The target is a proteophosphoglycan protein from Oceanospirillaceae.

Target sequence: MFMSKNEPVSSPEALLQQIDTDRPLPPLEQWNPDFCGDIPMRITRDGRWFYQGGEIRRPAMVKMFSRILWKEGDRYFLKTPVEKVGIEVEDVPFQVISVERTGASPECLSFTTSTGEQVVAGKVHPIRVELDPLTGEPSPYLLIRYGMEGRLQRNVFYQLAEWAESHRINGRQVWTVSSEGVQFNLGEG

Starting minibinder: GYEEKVKELLKAAEKLIKSLKEGKFDDKLFDEFFKKAKEAGVYKVTDEDIEELKEAMKEVYENDDKPGVFRYVYIMLFEGLYEEVKKLL

All structures and outcomes here are computed from predicted binding interfaces, not measured.

## Variant 1

Y2F+D49E+F70Q+M76A is predicted to bind far more weakly than its parent, the starting design, and has no reliable pose. In the parent's helix 4, Phe70 sits against target Met41, Tyr51 and Phe65, and Met76 against target Met64 and Ile68. Stripping away this hydrophobic bulk probably matters more than the conservative swaps in helices 1 and 3.

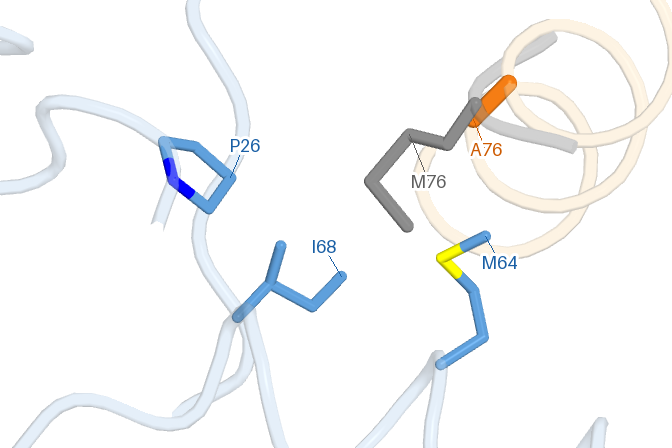
M76A near target Pro26, Met64 and Ile68, with the old side chain gray, the new one orange and target residues blue. In every panel, a dashed line is a polar contact in that particular model; some don't hold up in repeat predictions, and the text doesn't count them.

## Variant 2

K44N+D49E leaves predicted binding about the same, so the parent stays. Binder loop residue 44 gives up target Pro8 and a backbone hydrogen bond to target Val9, while residue 49 moves from target Pro12 to Ser10 and Ser11. A new salt bridge from binder Lys87 to target Asp20 may offset the losses.

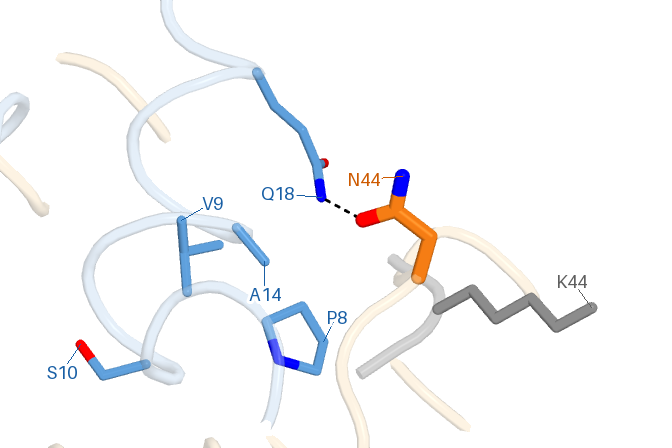
K44N with target Pro8, Val9 and Gln18.

## Variant 3

With A40H+G41Y+E79Y+E84L, the design is predicted to bind far more weakly. The original residues, in helix 2, the following loop and helix 4, at most graze the target. Bulky rings might crowd the interface or disturb the fold, but there is no dependable pose to show the cause.

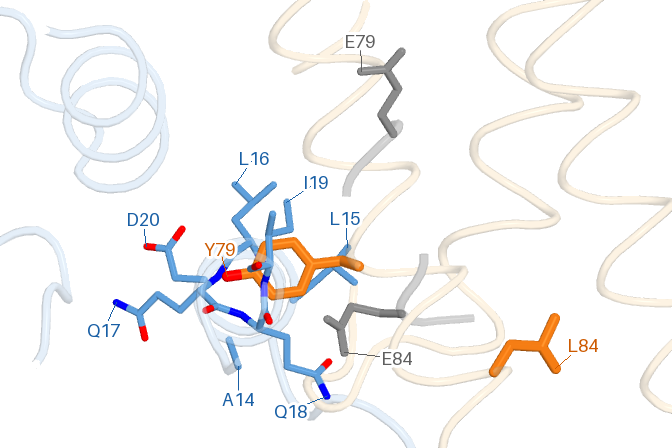
E79Y+E84L laid onto the parent's pose, near target Gln18, Ile19 and Asp20.

## Variant 4

P67W+E84Q is predicted to bind more weakly. The loop tryptophan keeps proline's contacts with target Ile39 and Tyr51 and adds Pro40, while binder Gln84 stays peripheral. However, the pose shifts, perhaps to accommodate the large ring, and binder Tyr43 leaves target Val9.

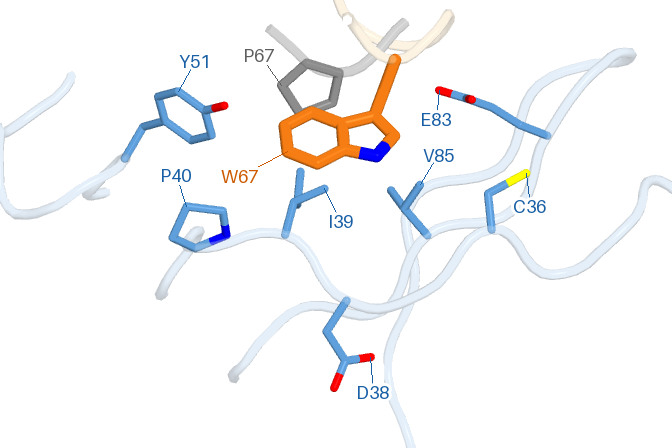
P67W beside target Ile39, Pro40 and Tyr51.

## Variant 5

D65V+V69I weakens predicted binding. In helix 4, Ile69 keeps a backbone hydrogen bond to target Glu83 but trades target Thr80 for Val85. Binder loop residues 65 and 67 lose touch with target Tyr51, and binder Tyr72 with target Ile68, suggesting that this segment seats less well.

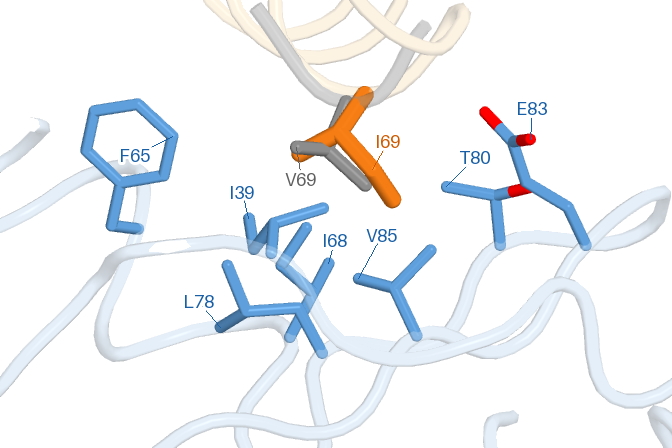
V69I among target Phe65, Leu78, Thr80, Glu83 and Val85.

## Variant 6

K66L+V69P is predicted to bind more tightly and becomes the parent. Leu66, in the loop before helix 4, rests on target Tyr51, where lysine made no lasting contact. Binder Pro69 keeps target Leu78, Thr80 and Glu83 and exchanges Phe65 for Val85; lacking an amide hydrogen, it forfeits the backbone bond to Glu83. Leucine may help by covering the aromatic ring, and proline by stiffening the helix's first turn, but their effects cannot be separated.

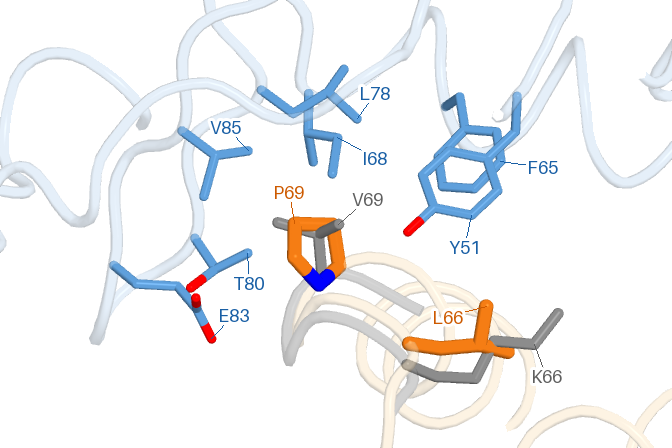
K66L+V69P with target Tyr51, Leu78, Thr80, Glu83 and Val85.

## Variant 7

Adding K44I+G80V gives a design predicted to bind more weakly. Ile44 in the binder's loop reaches target Leu15, and Val80 in helix 4 presses on target Ile19 and Arg23, which glycine only skimmed. These added contacts do not explain the decline.

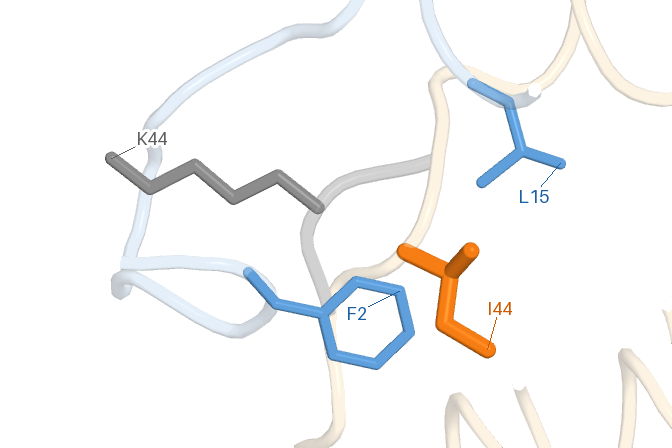
K44I near target Phe2 and Leu15, with the parent laid onto the new pose.

## Variant 8

A56G+V73S is predicted to bind about as tightly as the parent and is not kept. Ser73 in helix 4 still meets target Met64 and Phe65, while Gly56 in helix 3 only brushes target Arg58. As the pose shifts, binder Phe70 leaves target Tyr51, but binder Glu59 gains a salt bridge to Arg58, possibly compensating.

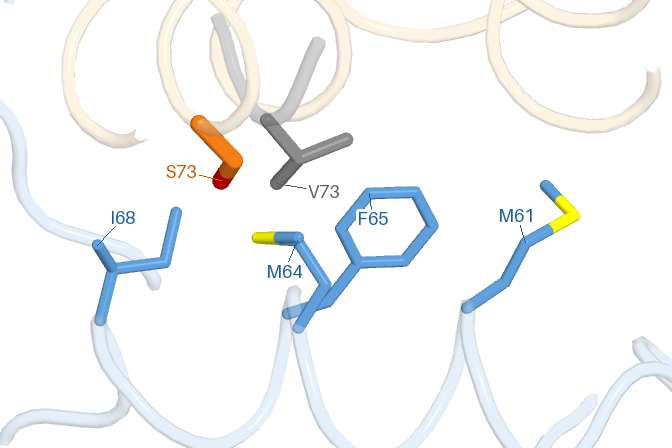
V73S facing target Met61, Met64 and Phe65.

## Variant 9

For G41K+V45K+L66K+F70V, predicted binding is far weaker, and no trustworthy pose emerges. Binder loop positions 41 and 45 had no stable contacts. The likelier causes are losing Leu66 from target Tyr51 and shrinking Phe70, whose ring spanned target Met41, Tyr51, Met61 and Phe65.

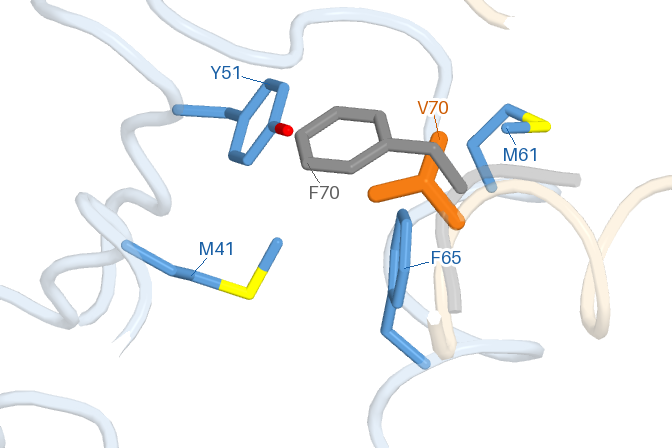
F70V with target Met41, Tyr51, Met61 and Phe65.

## Variant 10

F70D+Y72V is predicted to bind far more weakly, with no settled placement. Helix 4 loses two rings, including Tyr72, which lay against target Trp31, Ile68, Thr80 and Pro81. Valine probably cannot span that surface, and aspartate would bring a charge into the hydrophobic site of binder Phe70.

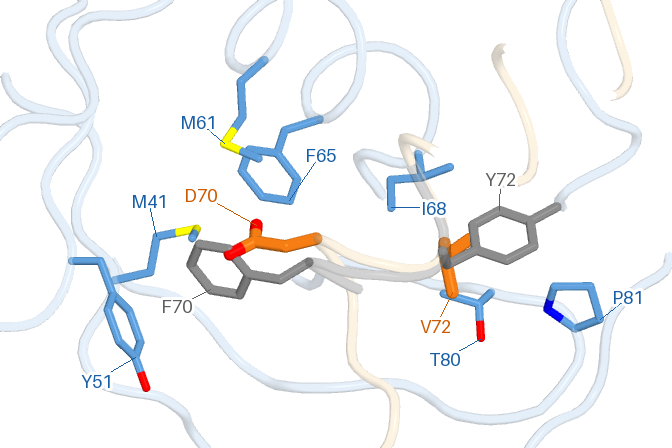
F70D+Y72V laid onto the parent's pose, near target Met41, Tyr51, Phe65, Ile68 and Pro81.

## Variant 11

E22N+Y43F+K44P+Y74F makes little difference to predicted binding, and the parent stands. In the binder's loop, Phe43 gains target Leu15 and Gln18, while Pro44 makes only glancing contact. Asn22 in helix 1 stays off the interface. Phe74 in helix 4 retains target Met61 and Met64, suggesting that tyrosine's hydroxyl is dispensable there.

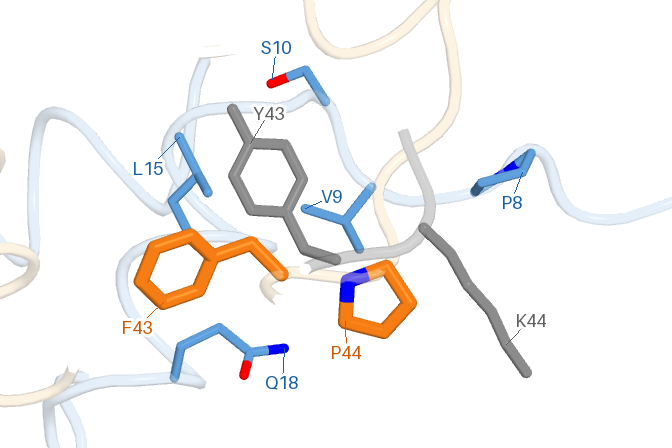
Y43F+K44P near target Pro8, Leu15 and Gln18.

## Variant 12

With Y2W+Y43M+M76L+L77I, predicted binding is essentially unchanged, so the swaps are dropped. Binder Trp2 and Met43 make little or no contact. In helix 4, residue 76 trades target Ile68 for Pro26, and residue 77 trades target Leu16 for Met64. This stretch seems to accept similarly sized hydrophobic side chains.

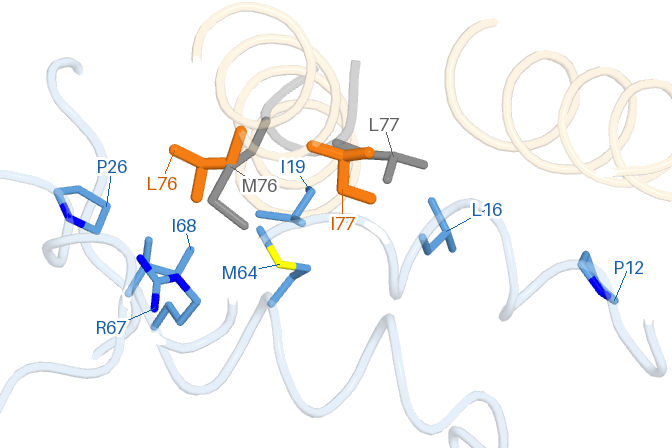
M76L+L77I among target Leu16, Pro26, Met64 and Ile68.

## Variant 13

Y43F+K44E is predicted to bind much like the parent, which stays. Both loop residues now engage target Gln18, Phe43 through packing and Glu44 through a backbone hydrogen bond. Those contacts alone appear to add little.

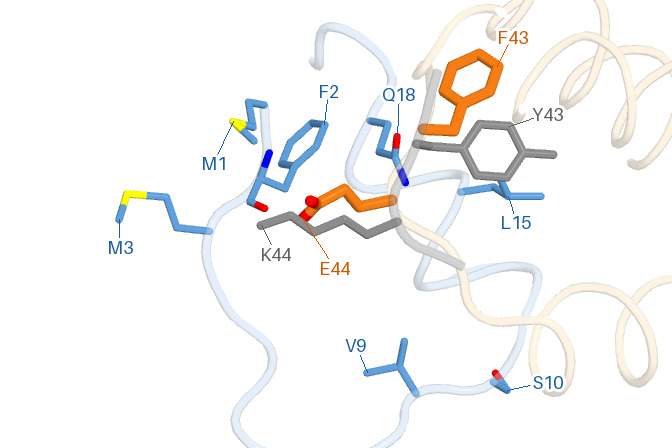
Y43F+K44E beside target Leu15 and Gln18.

## Variant 14

K44R+L66K+F70N+L77Y is predicted to bind far more weakly and cannot be placed reliably. Binder residue 44 was marginal, but Leu66 and Phe70 both covered target Tyr51, and Leu77 met target Leu16. Making these hydrophobic positions more polar is a plausible cause, consistent with the earlier variants lacking a ring at 70.

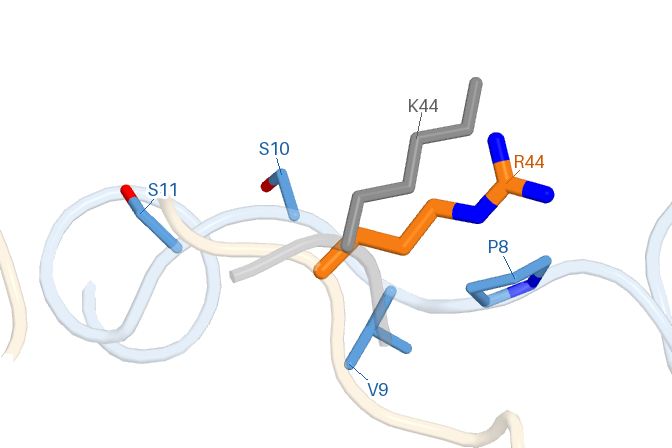
K44R laid onto the parent's pose, near target Pro8, Val9 and Ser10.

## Variant 15

A56Y+V73R yields far weaker predicted binding. Tyr56 in helix 3 keeps target Arg58 and adds Pro12, while Arg73 in helix 4 leaves target Phe65 and lies against Met61 and Met64. Since serine was tolerated at 73, arginine's length and charge are likelier problems than polarity alone, though tyrosine's bulk may contribute.

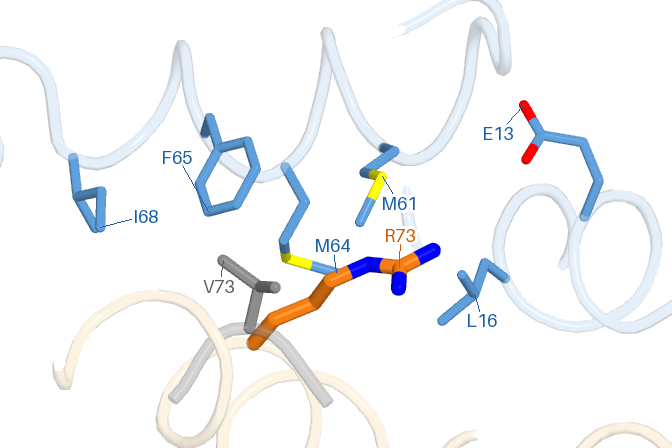
V73R with target Met61, Met64 and Phe65.

## Variant 16

The combination P69V+F70Y+V73F+G80N, all in helix 4, is predicted to bind more weakly. Val69 restores the backbone bond to target Glu83, Asn80 adds one to target Arg23, and Tyr70 keeps phenylalanine's partners. Yet binder residues 66, 72 and 73 lose target Tyr51, Trp31 and Phe65, respectively. The lost packing may outweigh the hydrogen bonds.

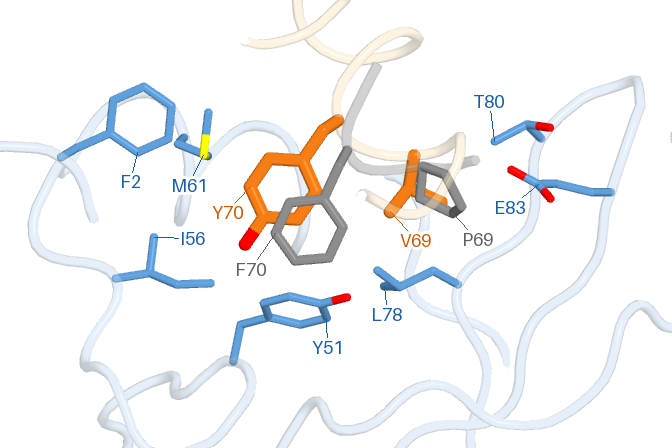
P69V+F70Y near target Tyr51, Met61, Leu78 and Glu83.

## Variant 17

Y43F+K44D+L53V+A56D is predicted to bind more tightly and is carried forward as the parent. In helix 3, Val53 nestles against target Ser11, Pro12 and Leu15, whereas leucine only grazed Pro12, and Asp56 gives up packing against target Arg58. Binder Asp49 gains target Ala14, and binder Glu84 and Lys87 engage target Asp20.

The loop swaps repeat the contacts with target Gln18 that brought no gain in variant 13. A better fit of helix 3 is therefore plausible, although no swap is isolated.

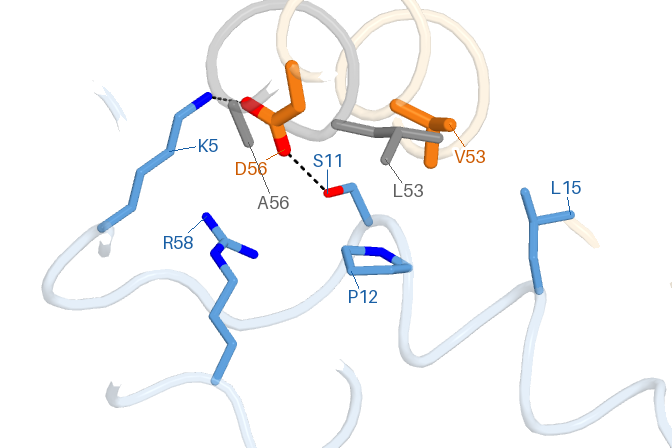
L53V+A56D with target Ser11, Pro12, Leu15 and Arg58.

## Variant 18

After D49E+V60T, both in helix 3, predicted binding is about level, and the parent is retained. Glu49 meets target Ala14 as aspartate did. Thr60 loses target Phe2 while binder Met76 regains target Met64, possibly an even exchange.

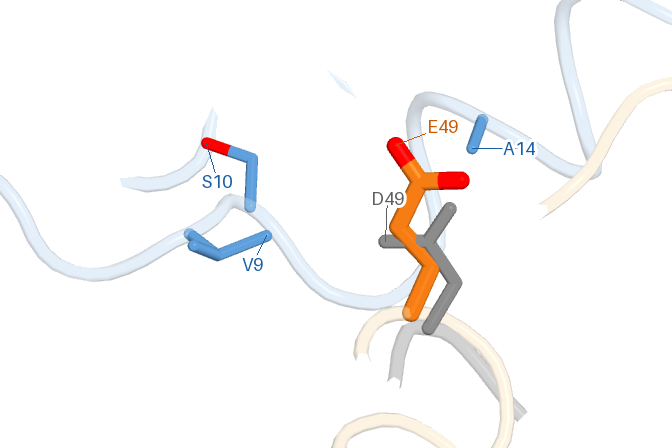
D49E near target Val9, Ser10 and Ala14.

## The resulting design

Variant 17 is the best overall. It carries Y43F+K44D+L53V+A56D+K66L+V69P and is predicted to bind far more tightly than the starting design.

Final sequence: GYEEKVKELLKAAEKLIKSLKEGKFDDKLFDEFFKKAKEAGVFDVTDEDIEEVKEDMKEVYENDDLPGPFRYVYIMLFEGLYEEVKKLL

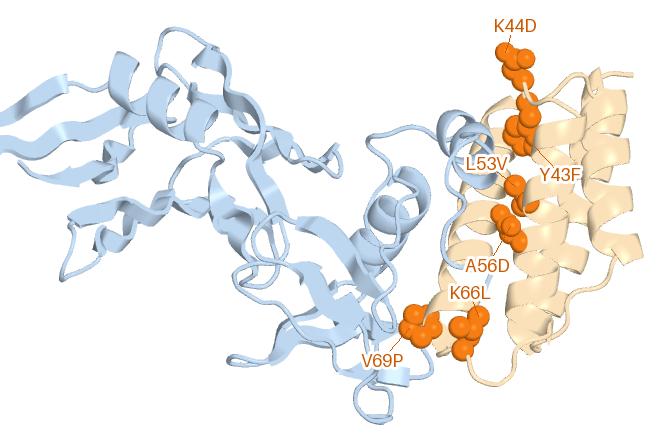
The final complex, with the target pale blue, the binder pale orange and side chains that differ from the start as orange spheres.

## What this target wants

The predictions favor a hydrophobic face on binder helix 4, with Phe70 against target Met41, Tyr51 and Phe65, and Tyr72 against target Trp31, Ile68 and Pro81. Around these rings, they favor a small, uncharged residue at binder position 73, medium-sized hydrophobic ones at 76 and 77, and the pair Leu66 and Pro69, which reach target Tyr51 and Leu78, respectively.

Alongside, they favor a compact binder Val53 against target Pro12 and Leu15, tested only together with binder Phe43, Asp44 and Asp56. The salt bridge from binder Lys87 to target Asp20 is no guarantee, since it also appears with unchanged or weaker predicted binding.

The main thing to avoid is losing the ring at binder position 70: every variant that does so, always with other swaps, is predicted to bind far more weakly. Bulky residues at binder position 73 also look unfavorable, as does gaining hydrogen bonds at the expense of central packing.